Scientist: The target is a SpoIIAA-like protein from Pseudoalteromonas, with this sequence: MAKFSYRATVDSKEKLIHAAAYGECVEANIIEMYKNLGLALKSNQLKSLVIDVSQLHITYDYPSVLTALQKLNQFVDGVTLARVISPSDTKSGLIEAFADKHGLAIKNFENYNDAVAWVHAVNT

The starting design is a 67-residue minibinder: MPFPLRLDEDDVDFIILIAATTSRAEAERKLERFLEYARRHYRRDLEAVLEYRDGIYYGYVYRRRPR

This is the structural model for those sequences.
Amino acid sequence: MAKFSYRATVDSKEKLIHAAAYGECVEANIIEMYKNLGLALKSNQLKSLVIDVSQLHITYDYPSVLTALQKLNQFVDGVTLARVISPSDTKSGLIEAFADKHGLAIKNFENYNDAVAWVHAVNT
Amino acid sequence: MPFPLRLDEDDVDFIILIAATTSRAEAERKLERFLEYARRHYRRDLEAVLEYRDGIYYGYVYRRRPR
């Protein structure tokens, strides 16, 4: 199983950040990733993030995922966040429920192009 | 995302392409702005590299994996 890593691209033309994360991760990895992506959003005056997490393998349970999102709230507040997930992902419904509860614009997609389209639609 | 030619993917835990532009000055400005934000909020262990390929300056910020 590969070590955790991620890549991102600031896309000034489409006014969003594209990202992809890979490998086995612990809670601290996810917190640091969203903190850094949040800084990249702020430094470029952007509010939209599309992140492909379909190749990311969480090594901790669902309550820890929700706890990580609670800790991340300050970094993604006001951010429109589209997550591209694997078709076999059975866990991401809880993330959307968390987003609804906290008024965050977070949504899951099985298709990258759909994620980008949603981000553009939300921001018009 | 084009990856920096002088980095091995296995040696970094993350990389962000901050700027891809024909202007060297713009790429440098965007890198410096990001590094200033990062220093204020977190870390001084981020590295930056500027690569020129086919008329485009690519400005990246990354972190090497701990040894």

How does it sit on the target?

Colleague: All the structures and outcomes here are computational predictions of the interface, not measurements. The binder's first strand pairs with a target strand, its D13, I15 and L17 making backbone hydrogen bonds to target Y6, A8 and V10. On the binder's first helix, R33, F34, Y37 and H41 cover the target helix around L39 and S43, while K30 hydrogen-bonds to target S12. Salt bridges join binder E9 to target R7, and binder R43 and R63 to target E32.

Scientist: What happens with the binder mutant F14Y+L17I?

Colleague: It is predicted to be neutral. Both edits lie in the pairing strand. The tyrosine still rests on target Y6 and adds a hydrogen bond to target N36, while the isoleucine keeps leucine's backbone bonds and its contact with target T9. Only beneficial mutants are carried forward, so the starting design remains the parent sequence.

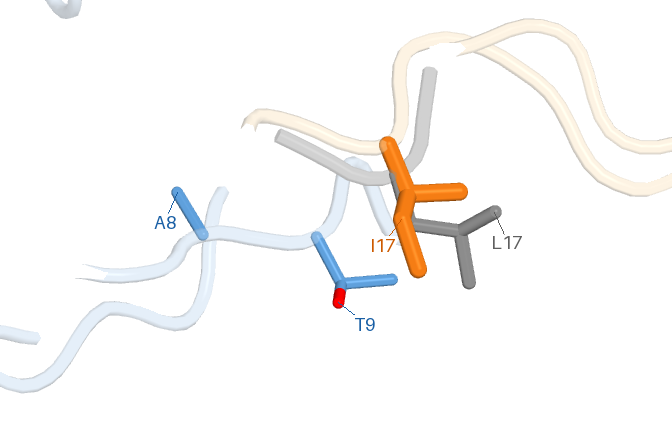
L17I beside target A8 and T9, with the old side chain gray, the new one orange and target residues blue. The close-ups each come from a single predicted structure, whose polar contacts are dashed; the text goes by what most predictions agree on, which may be fewer bonds.

Scientist: What about D13E?

Colleague: That edit is predicted to be beneficial, and it joins the parent sequence. The backbone bond to target Y6 persists, and the longer side chain brings its negative charge near target E32. That would normally be unfavorable, so the contacts don't explain the gain.

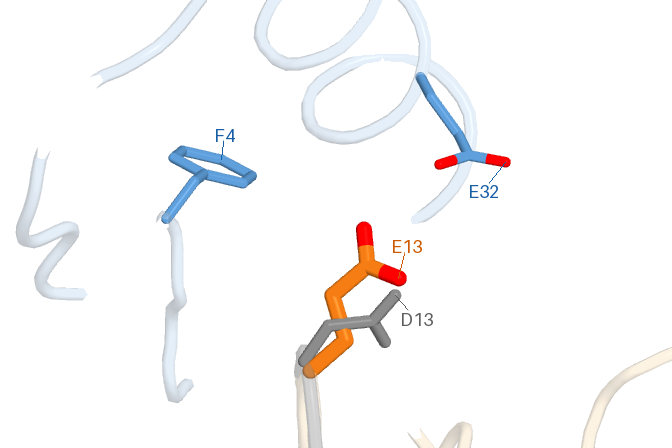
D13E with target F4 and E32.

Scientist: And E9D+F34V?

Colleague: The prediction is neutral, so neither edit stays. In the loop before the strand, aspartate preserves the salt bridge to target R7. Valine only grazes the target helix that phenylalanine lay against. Binder A38 takes over from H41 in touching target L39, which may partly compensate.

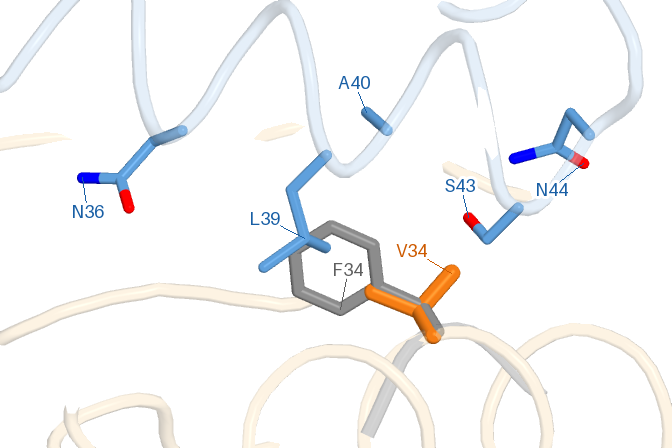
F34V facing target N36, L39, A40, S43 and N44.

Scientist: How does R65Y fare?

Colleague: It is predicted to be deleterious. In the binder's tail, tyrosine keeps both the contact with target K3 and the hydrogen bond to the backbone of target F4. Binder M1 shifts from target R7 to T9 and H18, but nothing at the edited site clearly accounts for the loss.

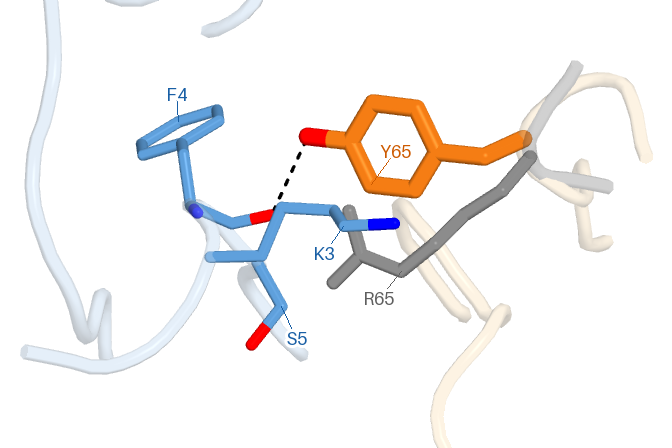
R65Y alongside target K3, F4 and S5.

Scientist: What does F3G+E9Y do?

Colleague: This pair is predicted to be deleterious. Binder position 3 has no stable target contact in either the parent sequence or the mutant. Tyrosine at 9 leans on target R7 but cannot form the salt bridge that glutamate and aspartate both make. Losing that charge is a plausible cause, though glycine could also loosen the loop.

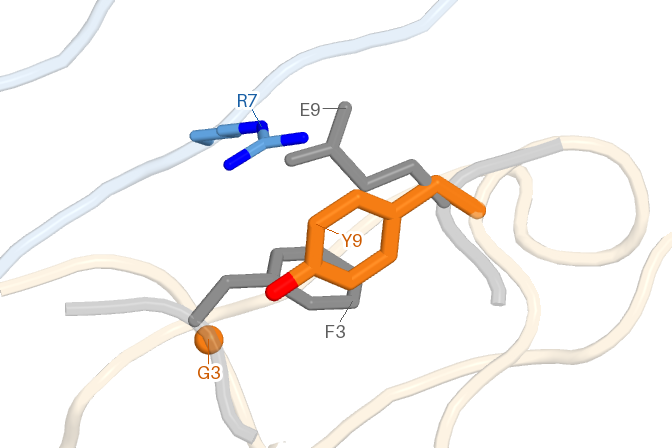
E9Y and F3G, shown with target R7.

Scientist: And K30E, in the helix?

Colleague: The charge reversal is predicted to be deleterious. Lysine donates a hydrogen bond to target S12, whereas glutamate loses it and only brushes target N44. Binder R33 also stops resting against target S43, suggesting that this end of the helix sits less well.

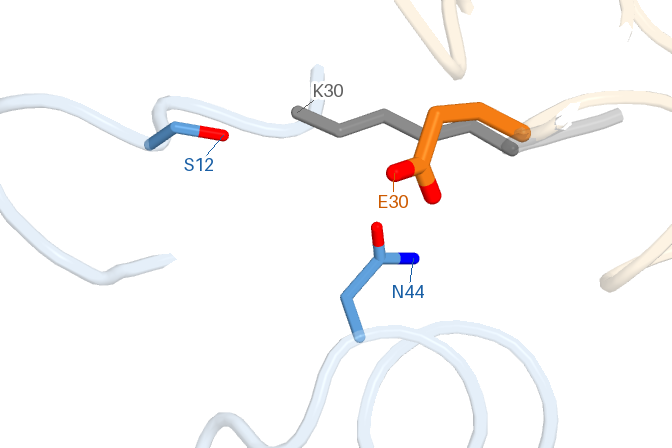
K30E near target S12 and N44.

Scientist: What comes of I16W+H41Y?

Colleague: It is predicted to be strongly deleterious. Isoleucine touches target A8, and tryptophan additionally reaches target Y6, N36, L37 and A40. Tyrosine at 41 stays on target L39. However, binder R33, F34 and Y37 lose their packing against target S43, L39 and K42, respectively. The bulky indole may wedge the helices apart, although its effect cannot be separated from that of H41Y.

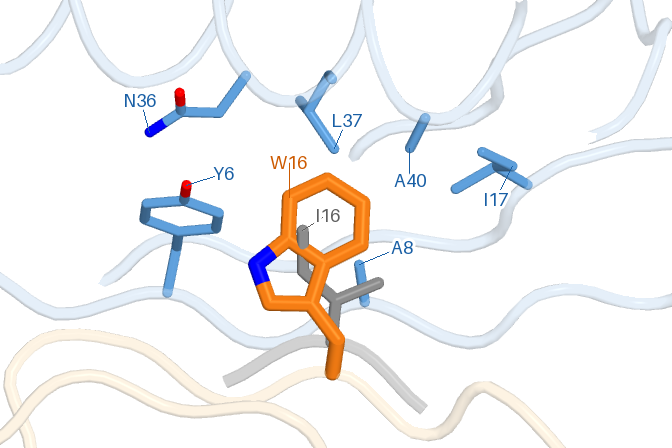
I16W among target Y6, A8, I17, N36, L37 and A40.

Scientist: How about I16T+R65T?

Colleague: That mutant is also predicted to be strongly deleterious. In the parent sequence, I16 meets target A8, and R65 meets target K3 and F4. The mutant cannot be placed reliably on the target, so its contacts are unknown. A polar threonine may suit the nonpolar spot at target A8 poorly, but either edit could be responsible.

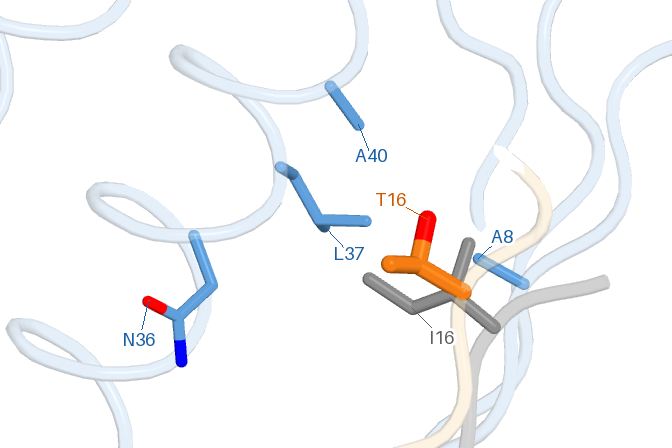
I16T with target A8, N36, L37 and A40.

Scientist: What is the effect of Y37L?

Colleague: It is predicted to be neutral. Leucine keeps the helix contact with target S43 and gives up target K42, while binder I16 picks up target Y6. The aromatic ring appears dispensable here.

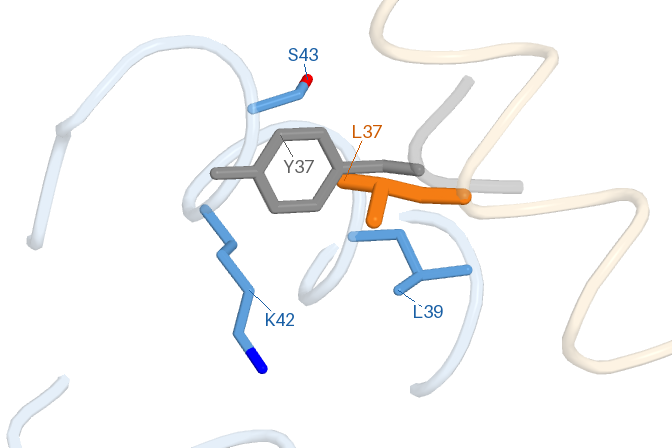
Y37L opposite target L39, K42 and S43.

Scientist: And I18L+R43Q?

Colleague: Together they are predicted to be beneficial, and both join D13E in the parent sequence. Strand position 18 only skims target V10, A40 and N44 with either side chain. In the D13E background, loop residue R43 has no consistent partner, whereas glutamine settles against target K35 and N36. An uncharged amide may be easier to accommodate beside that lysine, but neither edit is seen alone.

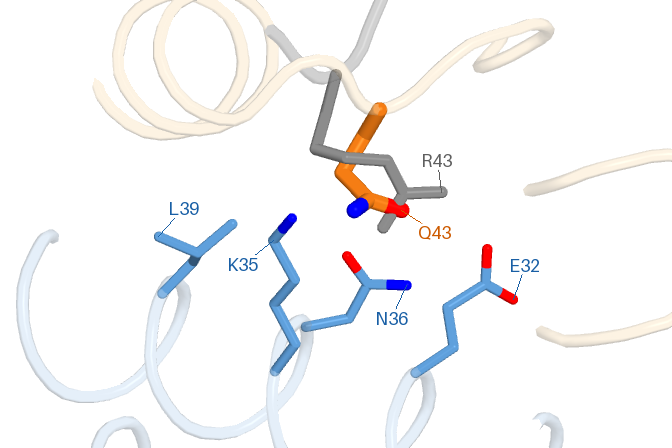
R43Q beside target E32, K35, N36 and L39.

Scientist: What does I16V do to that parent sequence?

Colleague: The edit is predicted to be deleterious. Valine still touches target A8, and binder F14 gains target N36, but the salt bridge from binder E9 to target R7 disappears. Being one carbon smaller, valine may fill the space between the target's strand and helix less well.

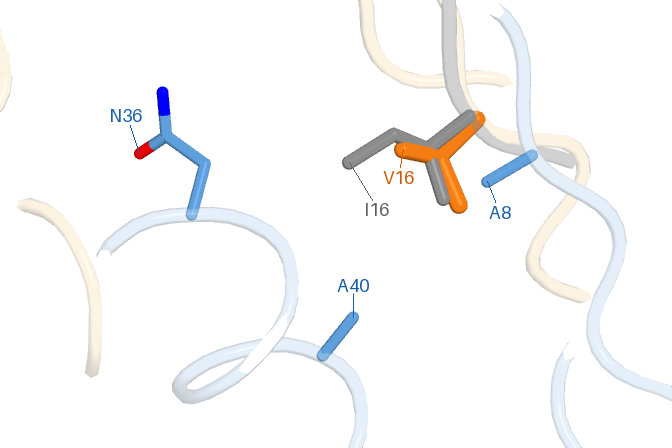
I16V facing target A8, N36 and A40.

Scientist: And the same substitution next door, I15V?

Colleague: There it is predicted to be neutral, and it is not kept. Valine retains the backbone bonds to target Y6 and A8 and still lies against target R7. This position seems to work largely through its backbone, and both residues suit a strand.

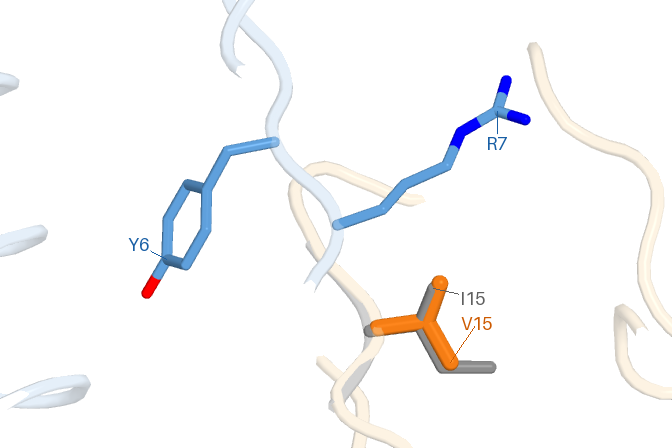
I15V next to target Y6 and R7.

Scientist: What about combining I16V+R65Y?

Colleague: The combination is predicted to be deleterious, as each edit is separately. Valine stays on target A8, and tyrosine keeps arginine's contacts with target K3 and F4. The visible loss lies elsewhere, between binder Q43 and target N36, and may not be the whole explanation.

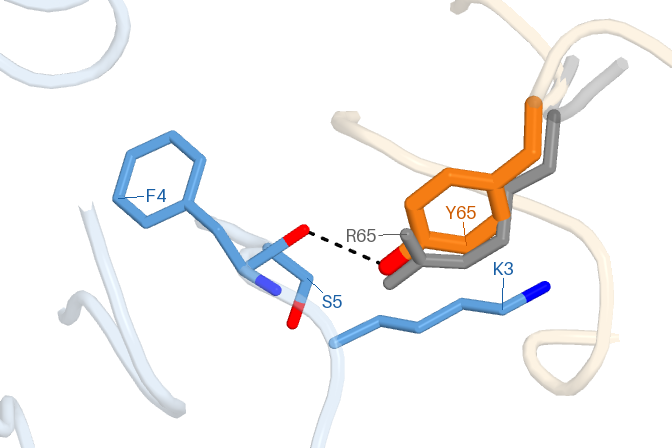
R65Y in the double mutant, with target K3, F4 and S5.

Scientist: How does K30L+A38G turn out?

Colleague: It is predicted to be strongly deleterious, and no dependable binding arrangement emerges. Leucine cannot make lysine's side-chain hydrogen bond to target S12. Binder A38 has only a glancing contact with target L39, but glycine tends to destabilize helices, so both edits could contribute.

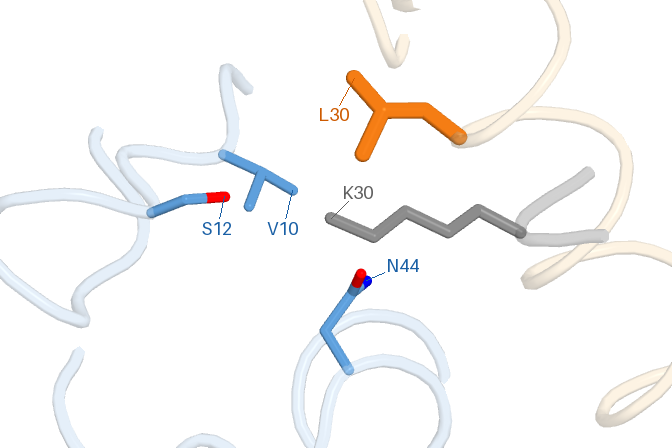
K30L with target V10, S12 and N44.

Scientist: And I15V+L17E?

Colleague: These edits are predicted to be neutral. Both residues keep their strand pairing and their respective contacts with target R7 and T9. Binder K30 and R33 lose their hydrogen bonds to target S12 and S43, perhaps offset by binder L18 reaching target A40 and binder M1 reaching target A8 and A19.

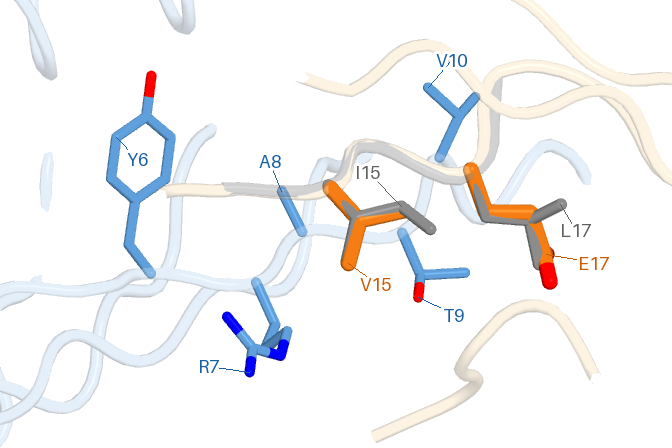
I15V and L17E along target Y6, R7, A8, T9 and V10.

Scientist: What about M1L, at the binder's N terminus?

Colleague: Its predicted effect is neutral. Methionine lightly touches target A8 and T9, and leucine sits more closely against T9. A chain end is often mobile, which may be why this counts for little.

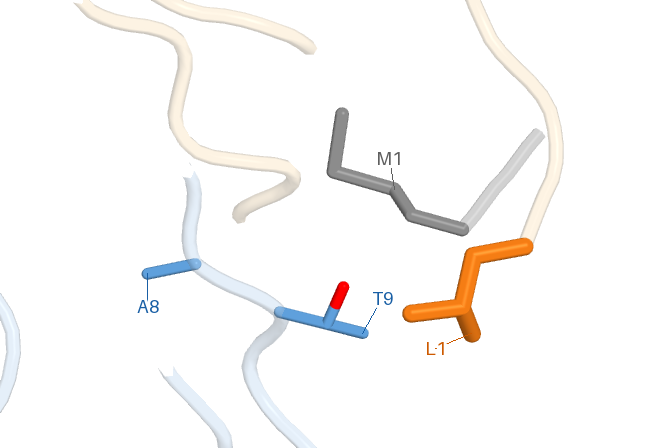
M1L near target A8 and T9.

Scientist: What does L17E do by itself?

Colleague: Alone, it is predicted to be neutral. Glutamate maintains the backbone bonds to target A8 and V10 and the contact with target T9. Since isoleucine does so too, the backbone probably matters more here than a hydrophobic side chain.

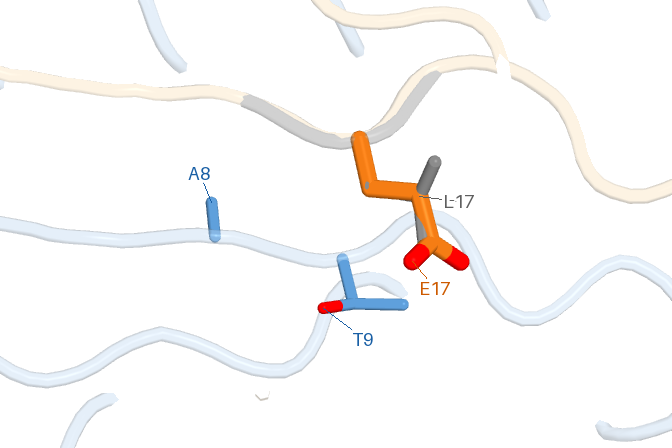
L17E beside target A8 and T9.

Scientist: And Y37L+R63K?

Colleague: That mutant is predicted to be neutral, leaving the parent sequence unchanged. This time leucine holds both of tyrosine's contacts, target K42 and S43. On the binder's third strand, lysine preserves the salt bridge to target E32, so either positive side chain seems to serve.

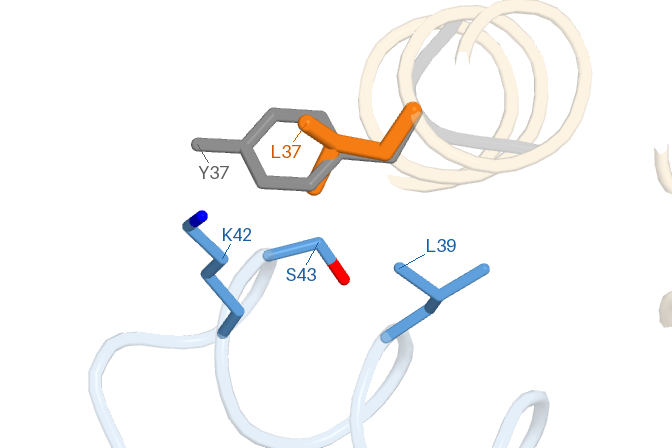
Y37L in the double mutant, with target L39, K42 and S43.

Scientist: Which design comes out best overall?

Colleague: The one carrying D13E+I18L+R43Q, a set predicted to be strongly beneficial relative to the start: MPFPLRLDEDDVEFIILLAATTSRAEAERKLERFLEYARRHYQRDLEAVLEYRDGIYYGYVYRRRPR

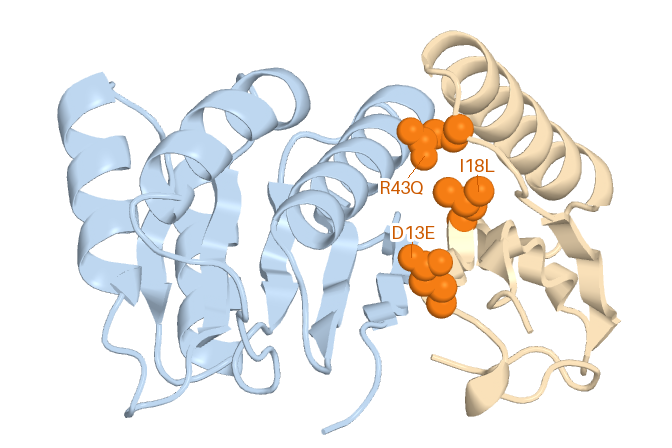
The final complex, with the target pale blue, the binder pale orange and the side chains from D13E, I18L and R43Q as orange spheres.

Scientist: So what does this target want from a binder?

Colleague: The predictions favor a strand whose positions 13, 15 and 17 pair with the backbone of target Y6, A8 and V10. Glutamate is preferred to aspartate at 13, while 15 accepts valine and 17 even accepts a charge. Position 16, facing target A8, is more selective, and isoleucine fares best. Beside the strand, binder helix positions 33, 34, 37 and 41 cover the target helix, with smaller hydrophobic residues tolerated at 34 and 37.

Around that core, they favor lysine at 30 for target S12, an acid at 9 for target R7, a positive charge at 63 for target E32, arginine at 65, and leucine at 18 together with glutamine at 43. They argue against valine at 16, glutamate at 30 and tyrosine at 65. Less certainly, because the evidence comes from paired edits, they also discourage a bulky or polar residue at 16, removing the charge at 9 or 30, and putting glycine in the helix.